# Side-chain recognition in a nanobody against a DUF2188 protein

The target was a DUF2188 domain-containing protein from Micrococcaceae.

Target sequence: MPPSGPVPPDLERVLRWEDSGGGWRVARIGGGSLTLSLVTCDGGEEMGVLTSTDPSLIAHVAGRSRHP

Starting nanobody, numbered sequentially along the chain: EVQLVESGGGVVQPGGSLRLSCAASGFTFSSHYMYWYRQAAGIERELIASITPEGGTGVVDSVKGRFTISRDNSENTMYLQMNSLRAEDTGLYYCAKYERRRRGGRVSGPGYLYWGQGTLVTVSS

Here is the predicted structure of the unmutated complex.
Amino acid sequence: MPPSGPVPPDLERVLRWEDSGGGWRVARIGGGSLTLSLVTCDGGEEMGVLTSTDPSLIAHVAGRSRHP
Amino acid sequence: EVQLVESGGGVVQPGGSLRLSCAASGFTFSSHYMYWYRQAAGIERELIASITPEGGTGVVDSVKGRFTISRDNSENTMYLQMNSLRAEDTGLYYCAKYERRRRGGRVSGPGYLYWGQGTLVTVSS
Repeated sequence: MPPSGPVPPDLERVLRWEDSGGGWRVARIGGGSLTLSLVTCDGGEEMGVLTSTDPSLIAHVAGRSRHP
Repeated sequence: EVQLVESGGGVVQPGGSLRLSCAASGFTFSSHYMYWYRQAAGIERELIASITPEGGTGVVDSVKGRFTISRDNSENTMYLQMNSLRAEDTGLYYCAKYERRRRGGRVSGPGYLYWGQGTLVTVSS
């Protein structure tokens, strides 16, 4: 039986992307939302965009404009 | 054994403040993502605040500017400072520890949560 309350799915997605060698850049933050540009590790090519209000993802990226 | 023990709940008037604490043991507190959830009657638990090992924080929009999450790694304790409390903040507040499922240093499935017992916050005039 899964625990009560939501698992943080946006953080899970970003962590899996990072674990696969992917990077990210903060495209926008404000108004209670965060938009990340998901980029390749080798050239910075944007592979996707994630917009989220998930406080766990906001905490994860806090103080940084990119990974790596 | 992982233990999370919340404290600091109580009855407060609208506009008041409370500080919740979560005492953690049984794991390396300083290396873990930690969360506060709350649960109002008849509603599923809601993630409201998160803090990373490095001190990065995030809160849901409904409490932004009013609630501040913090941690003291030397005391294995996480805090939630709640200001400008409103009636809708009434509920049972839980701290939670996120555990990534790993195999050989790689994520191998969905993460899971460990919970405390909760501490009750009642905001009423």

However plausible, the structures and binding effects described here were computed rather than measured.

## 1. R101K

The CDR3 substitution R101K left the modelled interface essentially unchanged. Neither arginine nor lysine kept a steady contact with the target, so exchanging one long, positive side chain for another probably had little to disturb. The starting nanobody remained the working design.

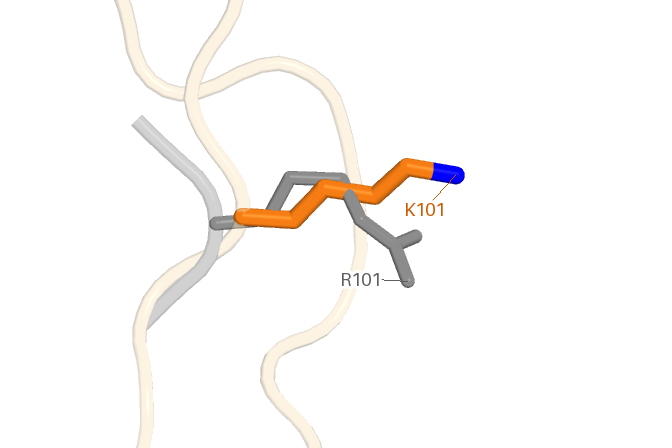
R101K, with the old side chain gray and the new one orange; target residues, otherwise blue, are too distant to appear. These views use one predicted model apiece and draw its polar contacts as dashes; the text follows the consensus of the predictions, so the two can differ.

## 2. R100I

With R100I, also in CDR3, the modelled interface improved. Arginine had packed against target L15 and formed a salt bridge with target D19, whereas isoleucine only grazed L15. Elsewhere, binder Y35 gained a hydrogen bond to target S56, and binder V107 came to rest against target R16. These gains may have outweighed the lost salt bridge, since ion pairs exposed to water often contribute little. The variant became the working design.

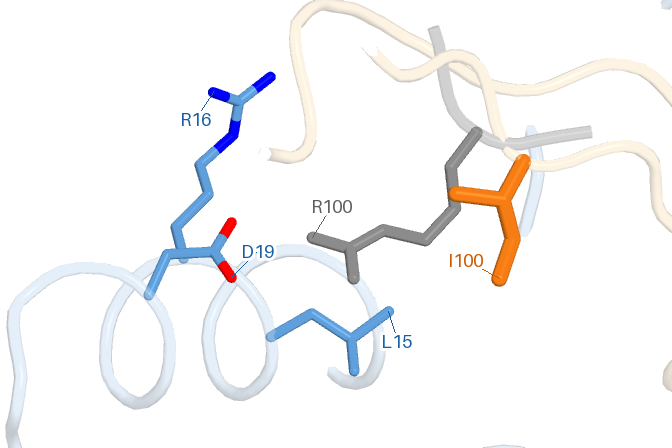
R100I beside target L15, R16 and D19.

## 3. G109I

The modelled interface deteriorated sharply with G109I in CDR3, and the substitution was dropped. Glycine had lain just within reach of target E12 and R16. The variant could not be placed confidently on the target, perhaps because a branched side chain crowded that helix or restricted the bending of the binder's loop.

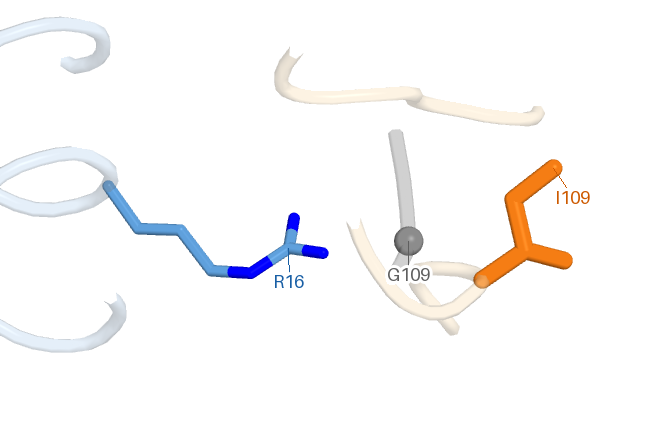
G109I near target R16.

## 4. S50K

S50K, in CDR2, caused a large deterioration in the modelled interface. The small serine had fitted against target P55 and S56, while lysine yielded no reliable binding arrangement. A long, charged side chain was probably hard to accommodate so close to this helix. Serine was retained.

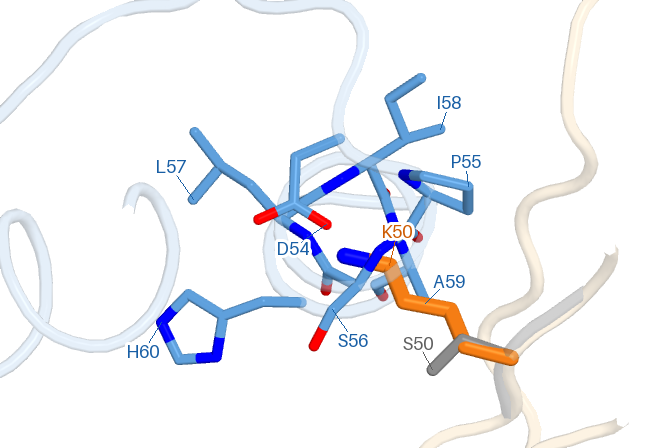
S50K overlaid on the earlier design's pose, with target residues D54 through H60.

## 5. G56N

When CDR2 received G56N, the modelled interface deteriorated greatly. Glycine had only brushed target A59 and A62, and the variant's position was too uncertain to assign new contacts. Glycine may have mattered here for the backbone shapes it permits, and it stayed in the working design.

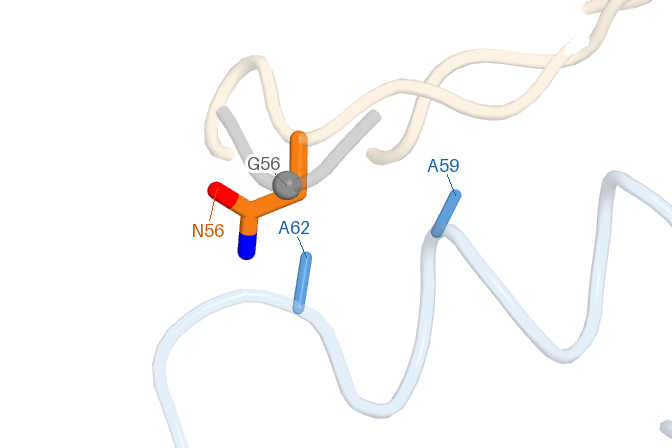
G56N alongside target A59 and A62.

## 6. L113F

The CDR3 variant L113F was set aside after its modelled interface deteriorated severely. Leucine had made a nonpolar contact with V7 in a target loop. Phenylalanine is also hydrophobic, yet it gave no dependable model of the complex, suggesting that its larger, rigid ring fitted the site poorly.

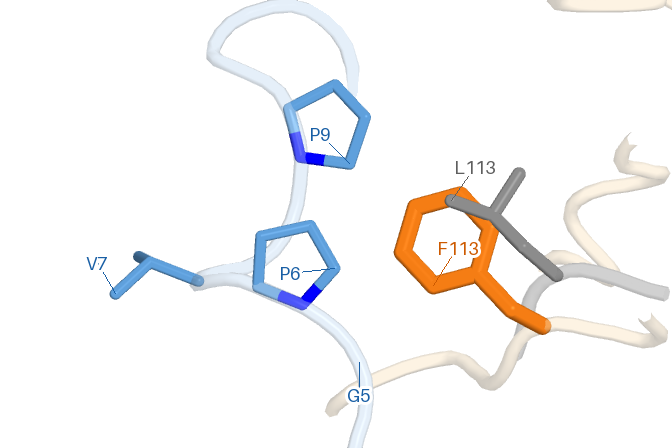
L113F with target G5, P6, V7 and P9.

## 7. G105R

Introducing G105R into CDR3 made the modelled interface deteriorate steeply, so glycine was kept. It had made no lasting contact with the target, and the arginine variant found no convincing placement. The contacts did not explain this result, though a change in loop shape was possible.

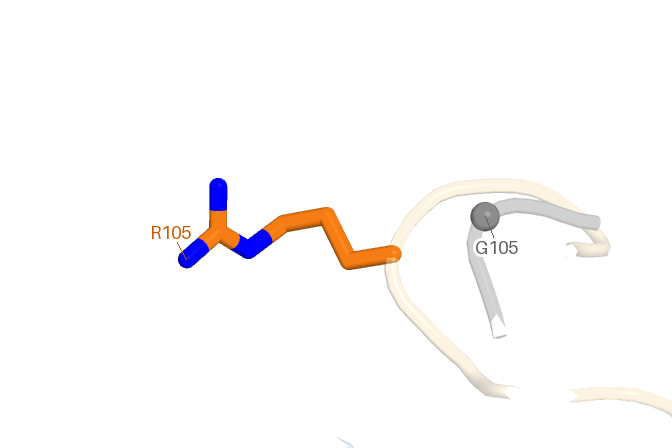
G105R, with no target residue near enough to be drawn.

## 8. G58A

G58A in CDR2 brought a major deterioration of the modelled interface and was not adopted. Glycine had lightly touched target P55, I58 and A59. Adding just a methyl group left the complex without a trustworthy arrangement, which suggested either very little clearance or a backbone conformation unsuited to alanine.

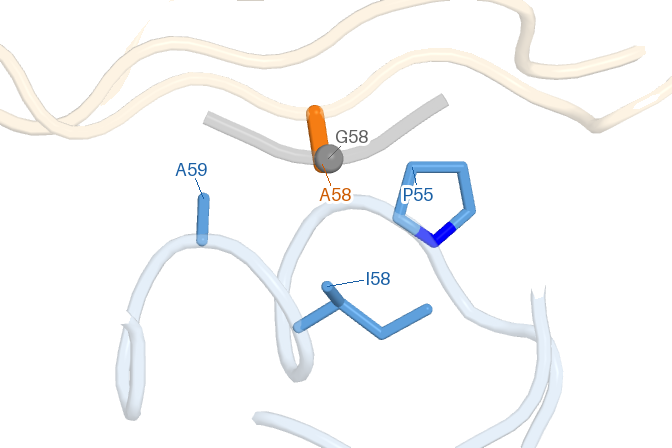
G58A next to target P55, I58 and A59.

## 9. R106N

The modelled interface deteriorated heavily after the CDR3 substitution R106N. Arginine had lain against target D19 and hydrogen-bonded to its backbone; with asparagine, no clear binding mode emerged. The shorter, polar side chain may have offered too little hydrocarbon surface for packing. Arginine stayed.

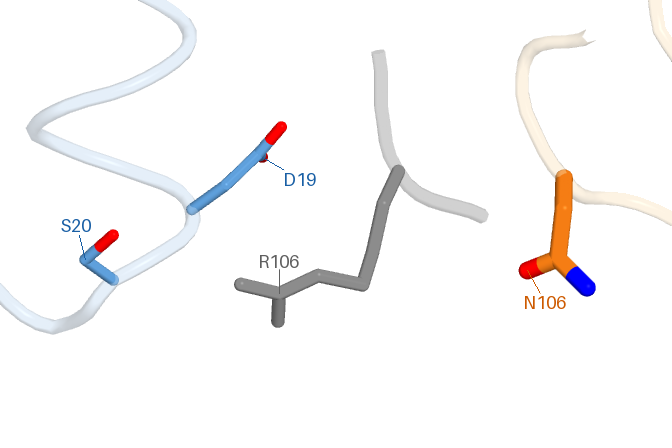
R106N superimposed on the earlier design's pose, near target D19 and S20.

## 10. Y112K

Y112K, in CDR3, improved the modelled interface and joined R100I in the working design. Tyrosine had made only glancing contact with target S4 and V7, and lysine had no steady partner, so direct contacts did not account for the gain. A flexible, charged residue may simply have suited a position facing water better than an aromatic ring did.

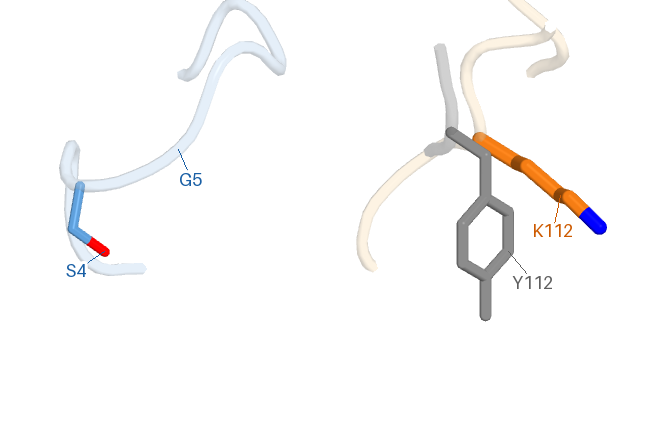
Y112K near target S4 and G5.

## 11. G56N

On the working design that now carried Y112K, G56N made the modelled interface deteriorate, though less severely than before. This time the complex could be interpreted: asparagine packed against target A62, where the CDR2 glycine had only skimmed A59 and A62. Closer contact evidently did not compensate for losing glycine, consistent with a backbone preference. The substitution was rejected.

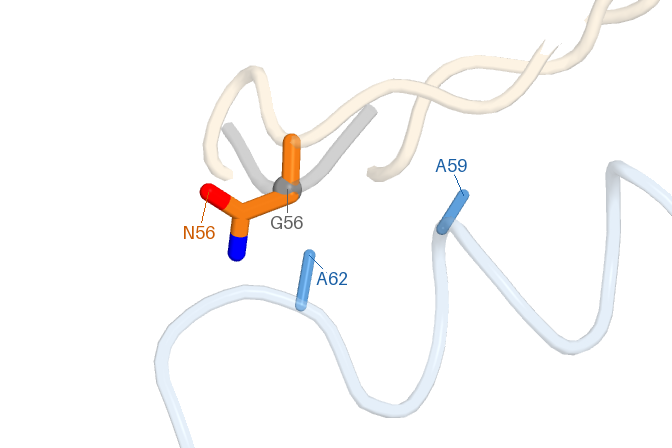
G56N in the Y112K background, with target A59 and A62.

## 12. G109I

G109I was also retested alongside Y112K, and the modelled interface again deteriorated sharply. The CDR3 glycine's faint contacts with target E12 and R16 gave way to an unresolved complex. The same result in both backgrounds pointed to a local need for space or flexibility, and glycine remained.

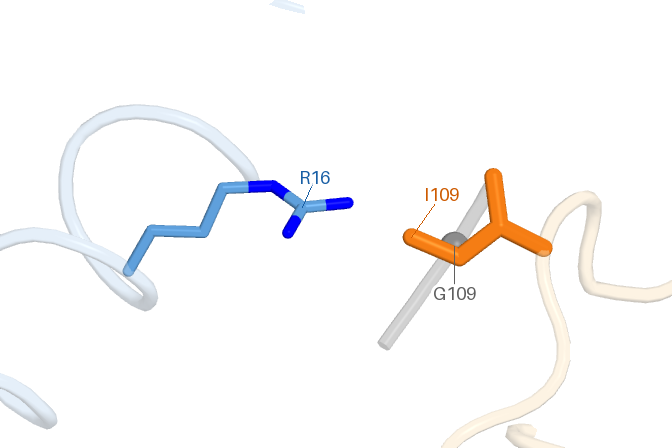
G109I laid over the earlier design's pose, beside target R16.

## 13. S50I

With S50I in CDR2, the modelled interface deteriorated drastically. Serine had nestled against target P55 and S56, but the isoleucine variant could not be positioned reliably. Because charged lysine and nonpolar isoleucine fared alike, bulk seemed a likelier cause than charge. The working design kept serine.

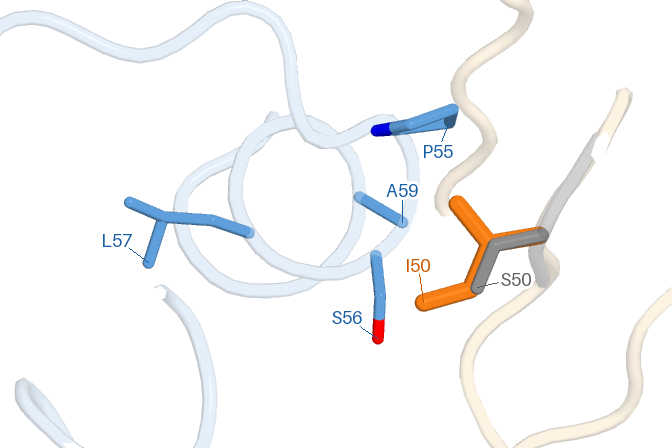
S50I placed on the earlier design's pose, with target P55, S56, L57 and A59.

## 14. Y98E

A large deterioration of the modelled interface followed Y98E in CDR3, and the variant was discarded. Tyrosine had packed against target V7, L11 and E12 while hydrogen-bonding to E12. Glutamate produced no credible pose, probably because it removed the broad aromatic surface and brought a negative charge toward an acidic target residue.

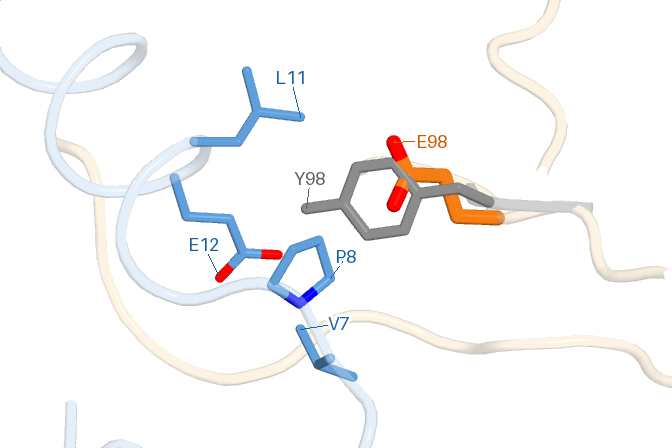
Y98E overlaid on the earlier design's pose, among target V7, P8, L11 and E12.

## 15. Y35N

The modelled interface improved greatly with the CDR1 substitution Y35N. Tyrosine had pressed against target P8 and S56 and hydrogen-bonded to S56. Asparagine scarcely reached P8, but binder framework residue L47 now packed against that proline. Removing the bulky ring may have let the surrounding surfaces fit together better, even at the cost of a hydrogen bond. Y35N was carried forward with R100I and Y112K.

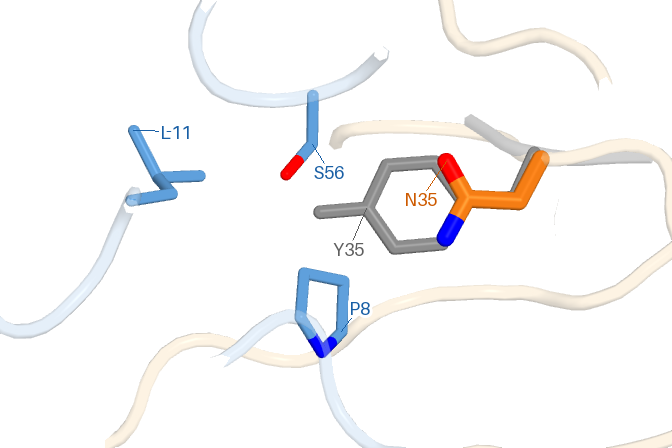
Y35N with target P8, L11 and S56.

## 16. V107E

V107E, in CDR3, made the modelled interface deteriorate severely and was not kept. Valine had packed against target L15 and R16, with its backbone hydrogen-bonded to target D19. Glutamate held no stable contact, and the nanobody shifted, separating binder L47 from target P8 and binder D61 from target G31. Although target R16 offered an opposite charge, this site appeared to favor compact, nonpolar packing.

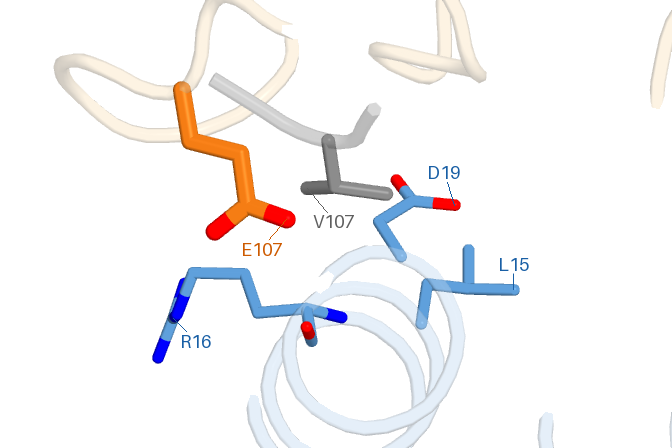
V107E with the old binder laid onto the new pose, showing target L15, R16 and D19.

## 17. R106L

The modelled interface held roughly steady with R106L in CDR3, and the working design stayed as it was. Leucine preserved the packing against target D19 but lost arginine's hydrogen bond to that residue's backbone. Together with R106N, tested in an earlier background, this suggested that a sufficient hydrocarbon surface mattered more than the positive charge or the hydrogen bond.

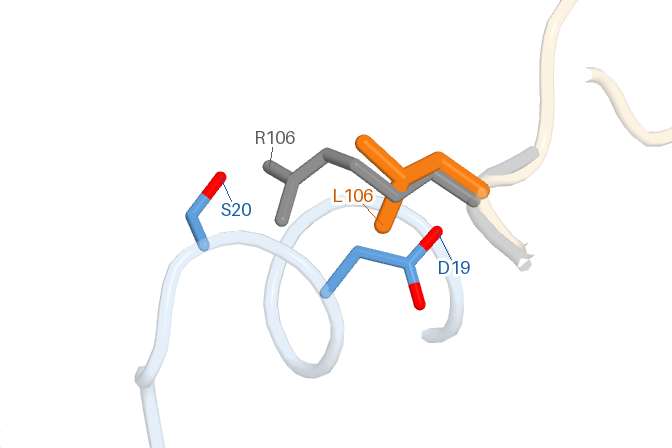
R106L beside target D19 and S20.

## 18. G111I

Under the CDR3 substitution G111I, the modelled interface deteriorated, and glycine was retained. Its backbone had hydrogen-bonded to target E12; isoleucine instead packed against target L11 and E12. Binder Y33 gained packing with target H60, as did binder Y98 with target S56. However, Y98 lost both its hydrogen bond and its packing with target E12, and binder V107 parted from target L15. The added bulk apparently traded well-matched interactions around E12 for less useful ones.

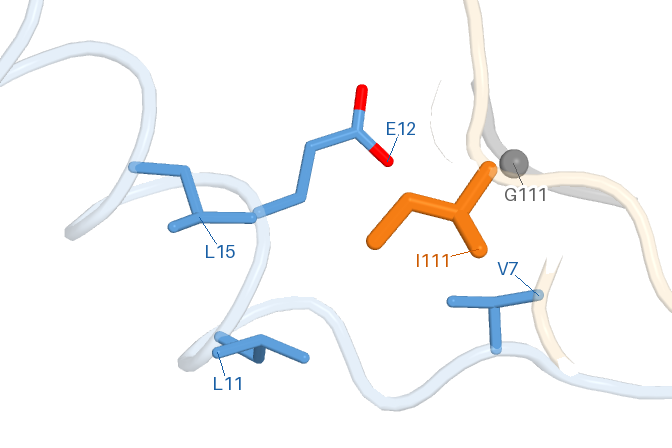
G111I among target V7, L11, E12 and L15.

## The resulting design and the target's preferences

The best design overall combined Y35N, R100I and Y112K, and its confidently modelled interface was greatly improved over that of the starting nanobody.

Final sequence: EVQLVESGGGVVQPGGSLRLSCAASGFTFSSHYMNWYRQAAGIERELIASITPEGGTGVVDSVKGRFTISRDNSENTMYLQMNSLRAEDTGLYYCAKYEIRRRGGRVSGPGKLYWGQGTLVTVSS

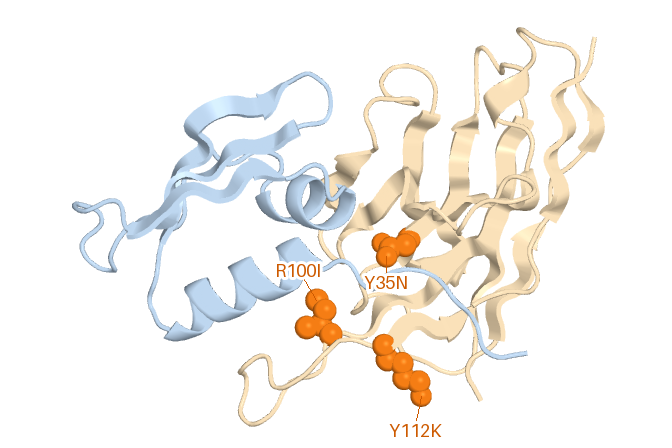
The whole final complex, with the target pale blue, the binder pale orange and the side chains changed from the start as orange spheres.

The predictions favored a CDR3 that met the target helix from L11 to D19 with nonpolar packing and well-placed hydrogen bonds. An aromatic Y98 in the binder covered target V7, P8, L11 and E12, and both Y98 and the backbone of binder G111 hydrogen-bonded to E12. The binder's branched I100 and V107 lay against target L15, with V107 also engaging target R16 and D19. Binder position 106 accepted either arginine or leucine against D19, while position 113 favored leucine over phenylalanine against target V7.

On the target helix around P55, the models favored a small serine at binder position 50. Binder L47 bridged target P8 and P55 once the compact asparagine occupied binder position 35. Other contacts came from binder residues that were never varied: Y33 with target L11 and H60, Y37 with target P6, T52 with target A59, V60 with target P55, D61 with target G31 and G32, and W115 with target S4 and G5. Away from steady contact, lysine was preferred to tyrosine at binder position 112.

Within the binder, the predictions argued against bulk at positions 35 and 50, glutamate at 98 or 107, and asparagine at 106. They also favored keeping glycines 56, 58, 105, 109 and 111, where every replacement tried made the modelled interface deteriorate, even when the glycine had made little or no contact with the target.